The target is a bacterial SRPBCC family protein.

Target sequence: MAYIRESTHIDVTPAAAWDALRDWGALHTRLAAGFVTDTALDQGDRVVTFCDGSVVRERLVSCDEDAQRLAWSIVDGPYMHHHASAQVSDDGHGATVFVWIADVLPGTLAERTAQMMRLGIEAVRRTLDTADRVVDTR

Starting nanobody, numbered sequentially along the chain: EVQLVESGGGLVQPGGSLRLSCAASGYSFSNQVAGWYRQAPGKGREFVAAILGDGDTDYADSVKGRFTISRDNSKNTVYLQMNSLRAEDTAVYYCAAGKPGSFLIFYWGQGTQVTVSS

Modelled complex:
């Protein structure tokens, strides 16, 4: 069993970060540019192409506006089970803490998944920092 | 060009043993994640066993204590020793190996049939 958690601080408001995160089909432009190179919608799923050429189908599980939390699953590839969530919150100063969690089976995929998420969360930080700025708080 | 070729499948009685082999060409198992999956008729693909680059192993609960995965880097081969076989182990067994430098691209073999029947 593998539980992976990555977090980063982002110099935008939680509302701006959430607006990008919740935009299901805009992953490669609004959320994780460069890390994700293409996103194509198919019957409510998103078919996601990563920078290394990997392609997965991601199925939306929930979009919780009050919690500012998005949850999804990779439903193909080598996973027996994949569930992930990303949640944004106020850091106490008007900027954002972005938390990405994944639970995966088999546990032998944990290192590859964690490596992917570390690269992805850095791309999220860069993408969102260049899209909006927190005026006077950063 | 990467090829993974499974061998060692066959017909065996309940309680019997088989050893599956997965030989690679154009790919090195050294320091890579590799494993075995199986698919029975009318069912989805099921994880069986995996070996990490550091040698750590993982098993599906249904096979723990009966199956052993191993790797011989000098022969560029991954093995699955299957003991105490049961009818529910009947499936096509596939070797899978992670592409170096990739997050989620895996190479897959063509599969070898294992049939357990009395």
């Amino acid at each position: 069993m593998a539980y992976i958690r990555e977090s980063t601080h982002i110099d935008v408001t939680p509302a701006a970060a959430w607006d990008a995160l919740r935009d299901w089909g805009a992953l490669h432009t609004r959320l994780a540019a460069g890390f994700v190179t293409d996103t194509a919608l198919d019957q409510g799923d998103r078919v996601v192409t990563f920078c290394d050429g990997s392609v997965v189908r991601e199925r939306l599980v929930s979009c919780d506006e009050d919690a500012q939390r998005l949850a999804w699953s990779i439903v193909d590839g080598p996973y027996m089970h994949h569930h992930a969530s990303a949640q944004v919150s106020d850091d106490g100063h008007g900027a954002t803490v972005f938390v990405w969690i994944a639970d995966v089976l088999p546990g032998t995929l944990a290192e590859r998944t964690a490596q992917m998420m570390r690269l992805g969360i850095e791309a999220v930080r860069r993408t969102l920092d260049t899209a909006d700025r927190v005026v006077d708080t950063r | 060009e990467v090829q993974l070729v499974e061998s060692g499948g066959g017909l065996v009685q309940p309680g019997g043993s088989l050893r599956l082999s997965c030989a690679a060409s154009g790919y090195s198992f050294s320091n890579q994640v590799a494993g075995w999956y199986r698919q029975a008729p009318g069912k989805g693909r099921e994880f069986v066993a995996a070996i990490l680059g550091d040698g750590d192993t993982d098993y599906a609960d249904s096979v723990k204590g009966r199956f052993t995965i191993s790797r011989d880097n000098s022969k560029n081969t991954v093995y699955l020793q299957m003991n105490s076989l049961r009818a529910e182990d009947t499936a096509v067994y596939y070797c899978a190996a992670g592409k170096p430098g990739s997050f989620l691209i895996f190479y897959w073999g063509q599969g070898t049939q294992v049939t357990v029947s009395s």

Every structure here is computed, and every effect on binding is a call made from the modelled interface rather than a measurement.

As long as F106I is included, the nanobody is predicted to underperform the starting design, our first baseline. Phe106, in CDR3, lies against the target's Pro78 and Leu109, bridging a loop and a helix. With isoleucine there, the complex cannot be modelled with confidence, so we have no new contacts to read. Perhaps the shorter, branched side chain cannot cover that span with the neighbours it has in this design. Phe106 stays.

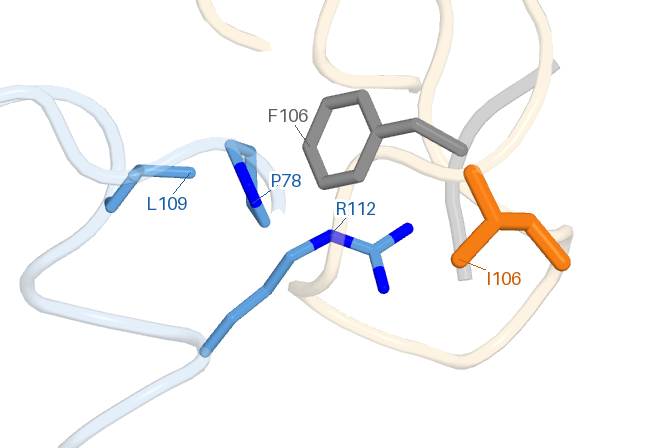
F106I, laid onto the earlier design's pose, beside target Pro78, Leu109 and Arg112, with the old side chain gray, the new one orange and the target's residues blue. Throughout, dashed lines are the polar contacts of just the one model drawn; the discussion ignores those that don't recur across predictions.

For L52Q, S102Q and I105Q together, the predicted binding outlook is negative. In the baseline, CDR2's Leu52 rests on the target's Thr108. In CDR3, Ser102 hydrogen-bonds to target Asp52 and, through its backbone, to Arg112, while Ile105 lies over target Gly53 and Ser54. The variant has no dependable placement on the target. Three flexible, polar glutamines may suit these close contacts poorly, but we cannot say which is responsible, and none is kept.

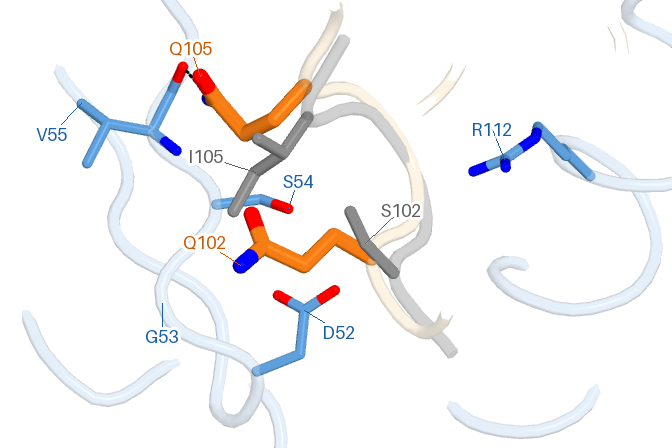
I105Q and S102Q with target Asp52, Gly53, Ser54, Val55 and Arg112.

The computed binding call for G98Q with G101E is essentially no change. Both positions are in CDR3, where Gly98 only grazes the target's Arg112 and Gly101 has no consistent partner. Gln98 now leans on that arginine, and Glu101 brushes it without forming a salt bridge. Meanwhile the binder's Val33 loses its contact with Arg112, and Ser102 its hydrogen bond to target Asp52. The gains and losses plausibly cancel, and the baseline stands.

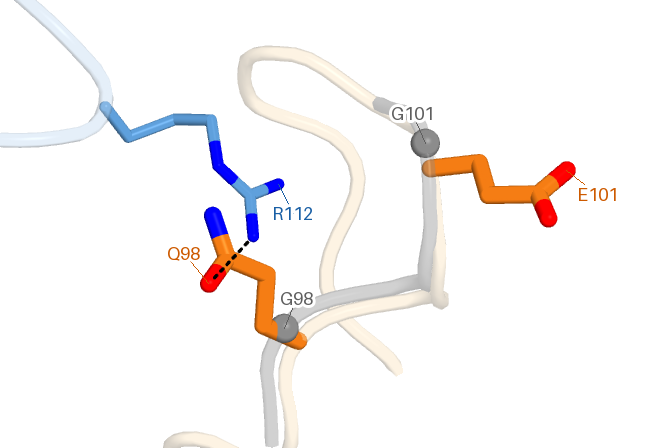
G98Q and G101E next to target Arg112.

V33W, applied to this nanobody, yields a much tighter predicted binder. Val33, in CDR1, contacts the target's Arg112. Tryptophan instead settles against Thr108 and Leu109, earlier in the same helix, and hydrogen-bonds to Thr108. An indole offers a broad nonpolar face along with an NH donor, which seems well matched to a leucine next to a threonine. This is a lone replacement, so the credit is its own, and the Trp33 variant becomes the baseline.

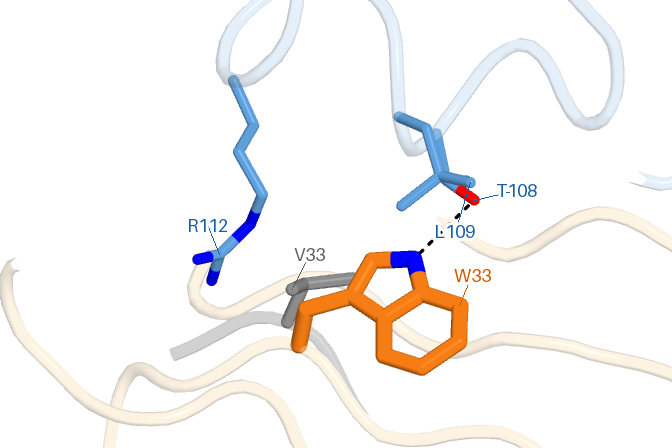
V33W with target Thr108, Leu109 and Arg112.

With F103M and F106H, predicted binding deteriorates sharply versus the baseline. CDR3's Phe103 sits among the target's Phe35, Asp52, Met116 and Leu119, with a backbone hydrogen bond to Asp52, and Phe106 now touches Arg112 as well as Pro78 and Leu109. No reliable complex emerges for the variant. Methionine gives up the rigid ring at one largely nonpolar site, and histidine brings polarity to the other. Either could account for the drop, and both are discarded.

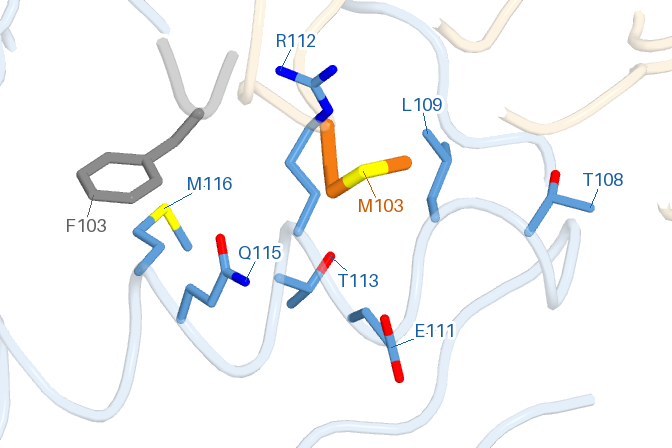
F103M, laid onto the earlier design's pose, near target Thr108, Leu109, Glu111, Arg112, Thr113, Gln115 and Met116.

Here is what L104S and F106L are expected to do: they lower affinity a great deal. Leu104, in CDR3, puts its side chain against the target's Val56, Tyr79 and Met116 while its backbone hydrogen-bonds to Ser54. The variant's position is too uncertain to assign contacts. Serine could in principle keep the backbone bond, but it has almost nothing to offer that hydrophobic patch. Leu106 also gives up the ring that meets Pro78, Leu109 and Arg112, so the blame cannot be divided. The baseline is unchanged.

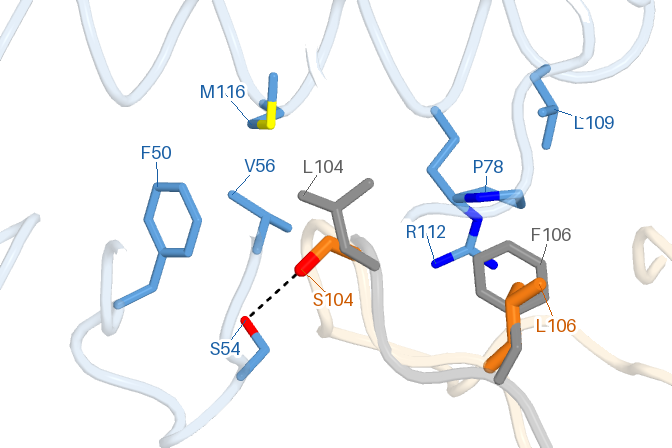
L104S and F106L with target Phe50, Ser54, Val56, Pro78, Leu109, Arg112 and Met116.

As long as it carries S102D, the nanobody is predicted to fall short of the baseline. Ser102 hydrogen-bonds to the target's Asp52, in a loop. Aspartate still touches that residue, but the hydrogen bond is gone and negative charge now faces negative charge. The backbone bond from position 102 to target Arg112 survives, and the binder's Phe103 even gains one to the same arginine. Repulsion in place of a hydrogen bond is the likely cost, and we keep the serine.

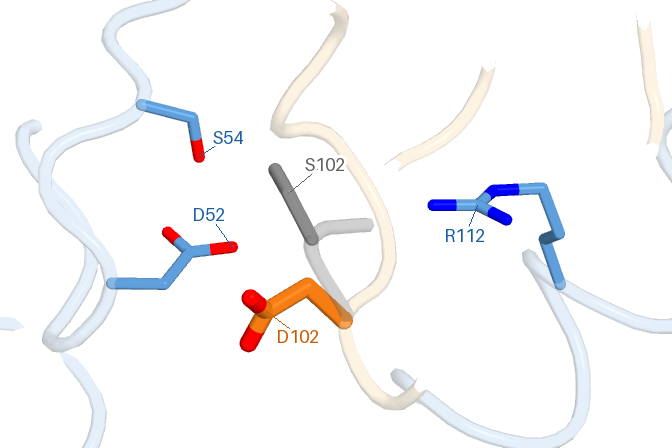
S102D with target Asp52, Ser54 and Arg112.

For W33S, A50S and F103N, the modelled binding outlook is strongly negative. These replacements remove the indole from the target's Thr108 and Leu109, add a hydroxyl where CDR2's Ala50 meets Thr108, and put a small amide where Phe103 meets Phe35, Met116 and Leu119. The model finds no convincing way to seat this variant. Losing both aromatic side chains probably strips away too much buried surface, though their shares, and that of Ser50, are unresolved. None goes forward.

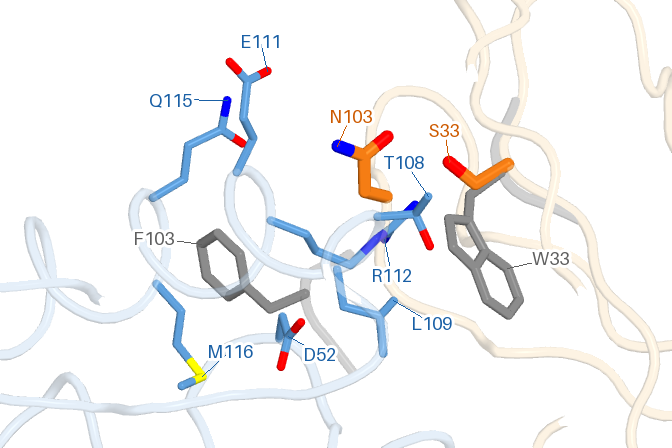
F103N and W33S, laid onto the earlier design's pose, near target Asp52, Thr108, Leu109, Glu111, Arg112, Gln115 and Met116.

The computed binding call for K99E, I105L and F106W, all in CDR3, is a loss. Lys99 only skims the target's Arg112, whereas Glu99 makes a backbone hydrogen bond to it. Leu105 trades the isoleucine's packing against target Gly53 and Ser54 for a backbone bond to Ser54, and Trp106 keeps the phenylalanine's partners. Over in CDR2, Asp58 loses its hydrogen bond to the backbone of target Gly107. Those lost contacts may matter, but the mixed picture does not clearly explain the result. The baseline holds.

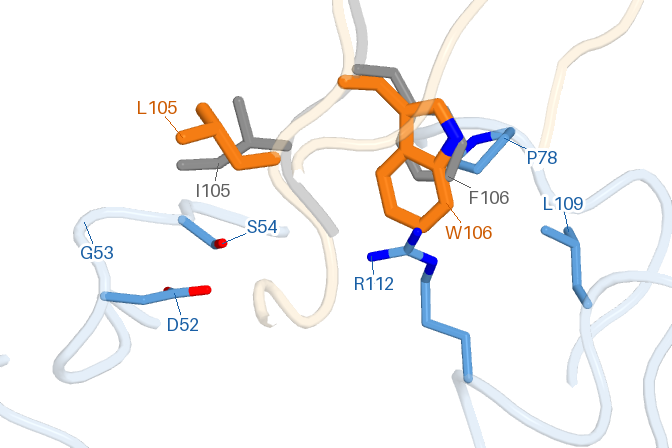
F106W and I105L with target Asp52, Gly53, Ser54, Pro78, Leu109 and Arg112.

L52D, applied to the baseline, yields a tighter predicted binder. The binder's new Asp52 touches the target's Thr108 just as leucine did, so the interesting changes are next door. The binder's Ala50 loses contact with Thr108, while Asp58 gains hydrogen bonds to both the backbone and the side chain of that threonine. Thr108 lies at the start of a helix, where free backbone NH groups welcome a carboxylate. My reading is that the smaller residue at 52 lets Asp58 settle there more fully. L52D joins V33W in the baseline.

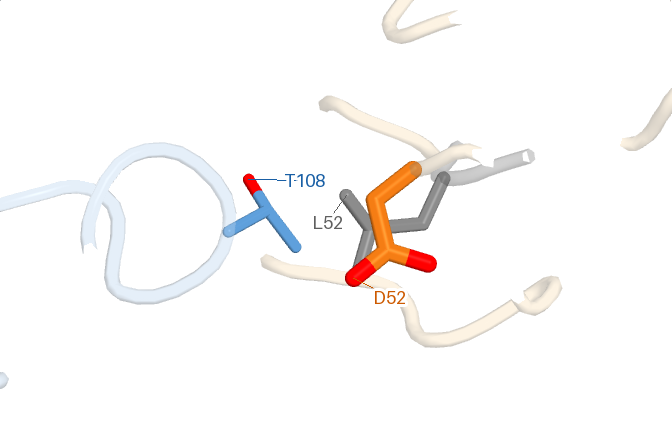
L52D beside target Thr108.

With G98L and F106I, predicted binding improves over the baseline. Leu98 lies against the target's Arg112, which glycine hardly reached. Ile106 keeps target Pro78, lets go of Leu109 and picks up Gly77, while the binder's Leu104 loses contact with Val56. Recall that F106I alone was unfavourable in the starting design. Trp33 now also covers Leu109, and Leu98 adds nonpolar bulk, so the ring at 106 may have become dispensable. That does not show that isoleucine itself helps, but both replacements are carried forward.

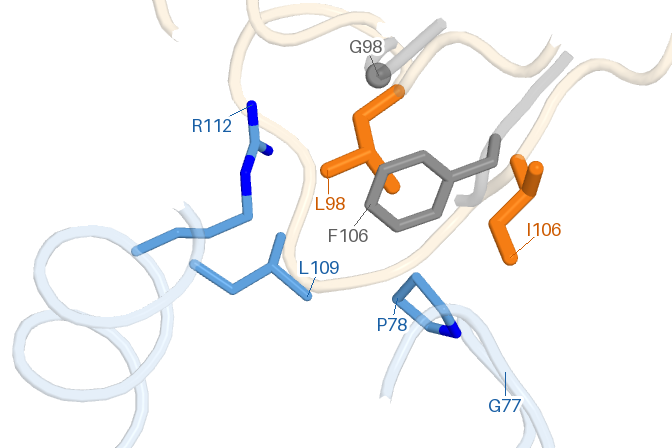
F106I and G98L with target Gly77, Pro78, Leu109 and Arg112.

Here is what F29S, Q32Y and K99E are expected to do: they raise affinity. In CDR1, position 29 has no persistent target contact as either residue, and Tyr32 loses even the glancing touch that glutamine had with Arg112. Glu99 again makes a backbone hydrogen bond to Arg112. Elsewhere, the binder's Trp33 and Leu98 both reach target Pro78, and the backbone of Phe103 bonds to Arg112. Removing a positive charge near an arginine is chemically sensible, but no salt bridge appears, and K99E was also part of an earlier losing variant. The CDR1 replacements could act indirectly on loop shape, so the gain belongs to the group, and all three enter the baseline.

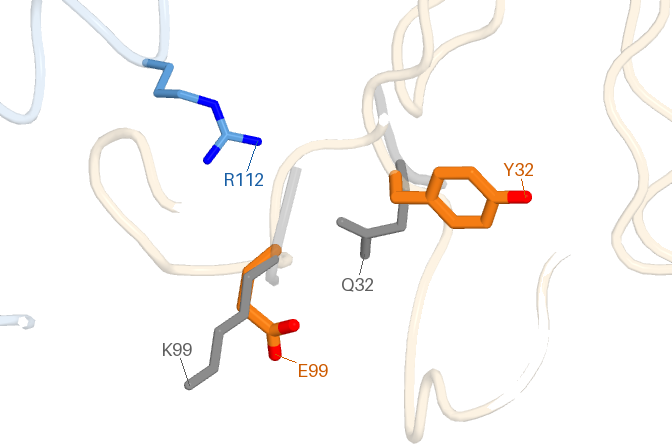
K99E and Q32Y with target Arg112.

As long as D58E and F103P are included, the nanobody is predicted to bind far more weakly than the baseline. Glu58 keeps all of the aspartate's contacts with the target's Pro106, Gly107 and Thr108. Pro103 retains only target Asp52 and Met116, giving up Phe35, Phe50, Cys51 and Leu119 along with the backbone hydrogen bonds to Asp52 and Arg112. The binder's Trp33 and Leu98 also come away from Pro78, and its Asp52 from Thr108. The contacts point to the proline, which is small, has no backbone NH and constrains the loop, although D58E is not tested alone. Neither is kept.

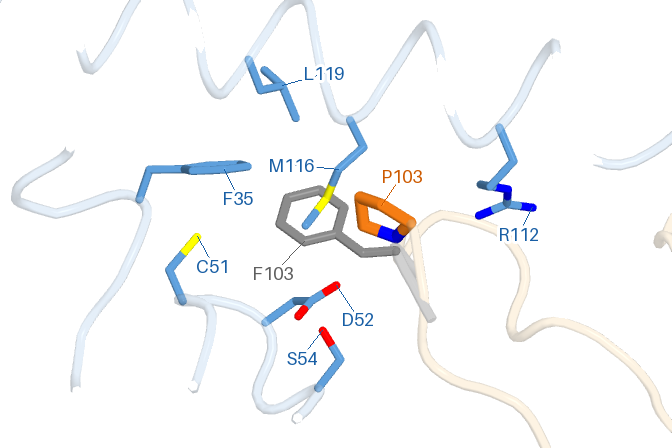
F103P with target Phe35, Cys51, Asp52, Ser54, Arg112, Met116 and Leu119.

For L98E with F103E, the predicted binding outlook is strongly negative. Leu98 spans the target's Pro78 and Arg112, and Phe103 occupies the largely hydrophobic site beside target Asp52. The variant gives no trustworthy bound structure. A glutamate at 103 would have to bury a charge close to another acid, and one at 98 offers Pro78 less nonpolar surface, whatever attraction Arg112 might provide. Both are plausible costs, and the baseline remains.

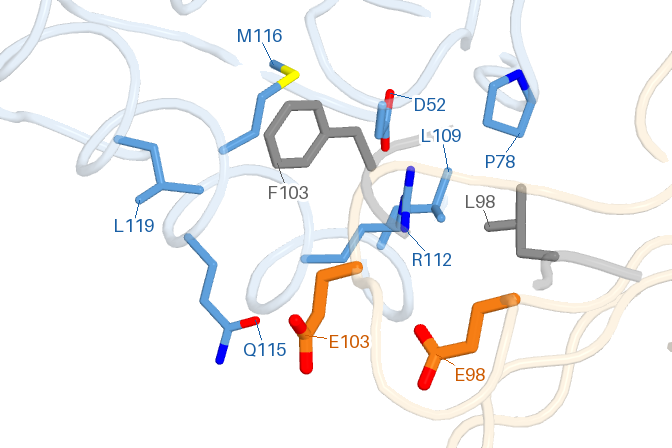
F103E and L98E with target Asp52, Pro78, Leu109, Arg112, Gln115, Met116 and Leu119.

The computed binding call for T57S is no real change. Thr57, in CDR2, makes only marginal contact with the target's Thr108, and serine does the same. The missing methyl group apparently contributes little at this edge of the interface, and the baseline keeps its threonine.

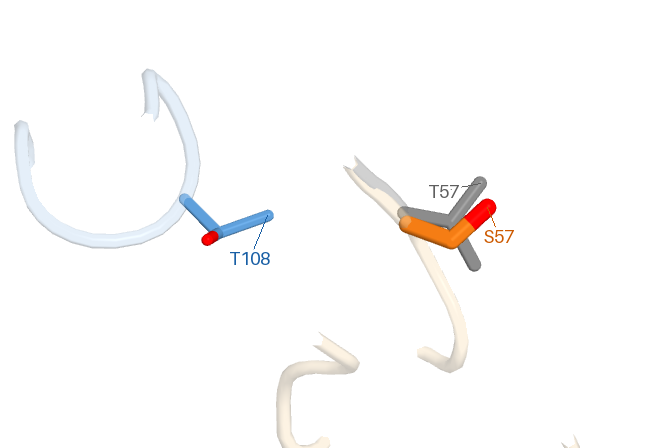
T57S beside target Thr108.

The best design overall therefore carries F29S, Q32Y, V33W, L52D, G98L, K99E and F106I. Its interface is modelled with confidence, and it is predicted to bind far better than the starting nanobody.

Final sequence: EVQLVESGGGLVQPGGSLRLSCAASGYSSSNYWAGWYRQAPGKGREFVAAIDGDGDTDYADSVKGRFTISRDNSKNTVYLQMNSLRAEDTAVYYCAALEPGSFLIIYWGQGTQVTVSS

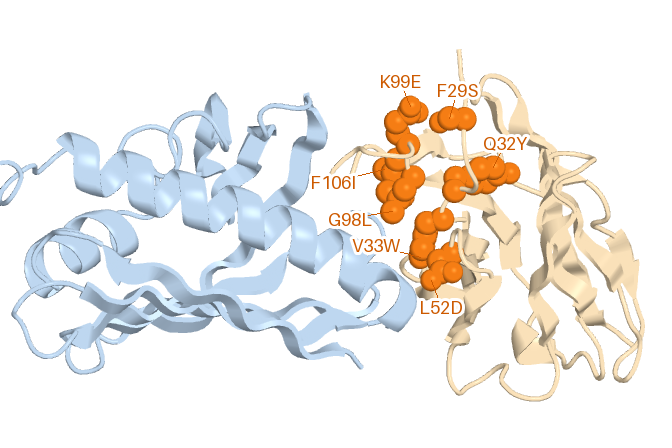
The whole final complex, with the target pale blue, the binder pale orange and the side chains that differ from the start as orange spheres.

Against this target, the predictions favor a hydrophobic CDR3 held in place by backbone hydrogen bonds to the target's Asp52, Ser54 and Arg112. Its core is Phe103, set among target Phe35, Phe50, Met116 and Leu119, and Leu104, against Val56, Pro78, Tyr79 and Met116. Every variant that replaces either is predicted to be far worse, though always alongside other replacements. Position 102 is better as a neutral serine than as an acid facing target Asp52.

Around the start of the target's helix, the predictions favor a large aromatic donor at binder position 33, the clearest single gain, and aspartate at 52, with a carboxylate at 58 bonding to Gly107 and Thr108. The target's Pro78 is best served by nonpolar company from Trp33, Leu98 and Ile106, with the choice at 106 apparently depending on its neighbours. The framework contributes too, with Tyr37 bonding to the backbone of Pro78 and Phe47 lying against target Met80 and Pro106, while position 57 tolerates serine as well as threonine.

The things to avoid are small, polar or charged side chains at 103 and 104, proline where the CDR3 backbone makes hydrogen bonds, and negative charge pressed against the target's Asp52. One like-charge approach remains in the final model, between the binder's Asp54 and the target's Glu111, and the effect of relieving it is untested.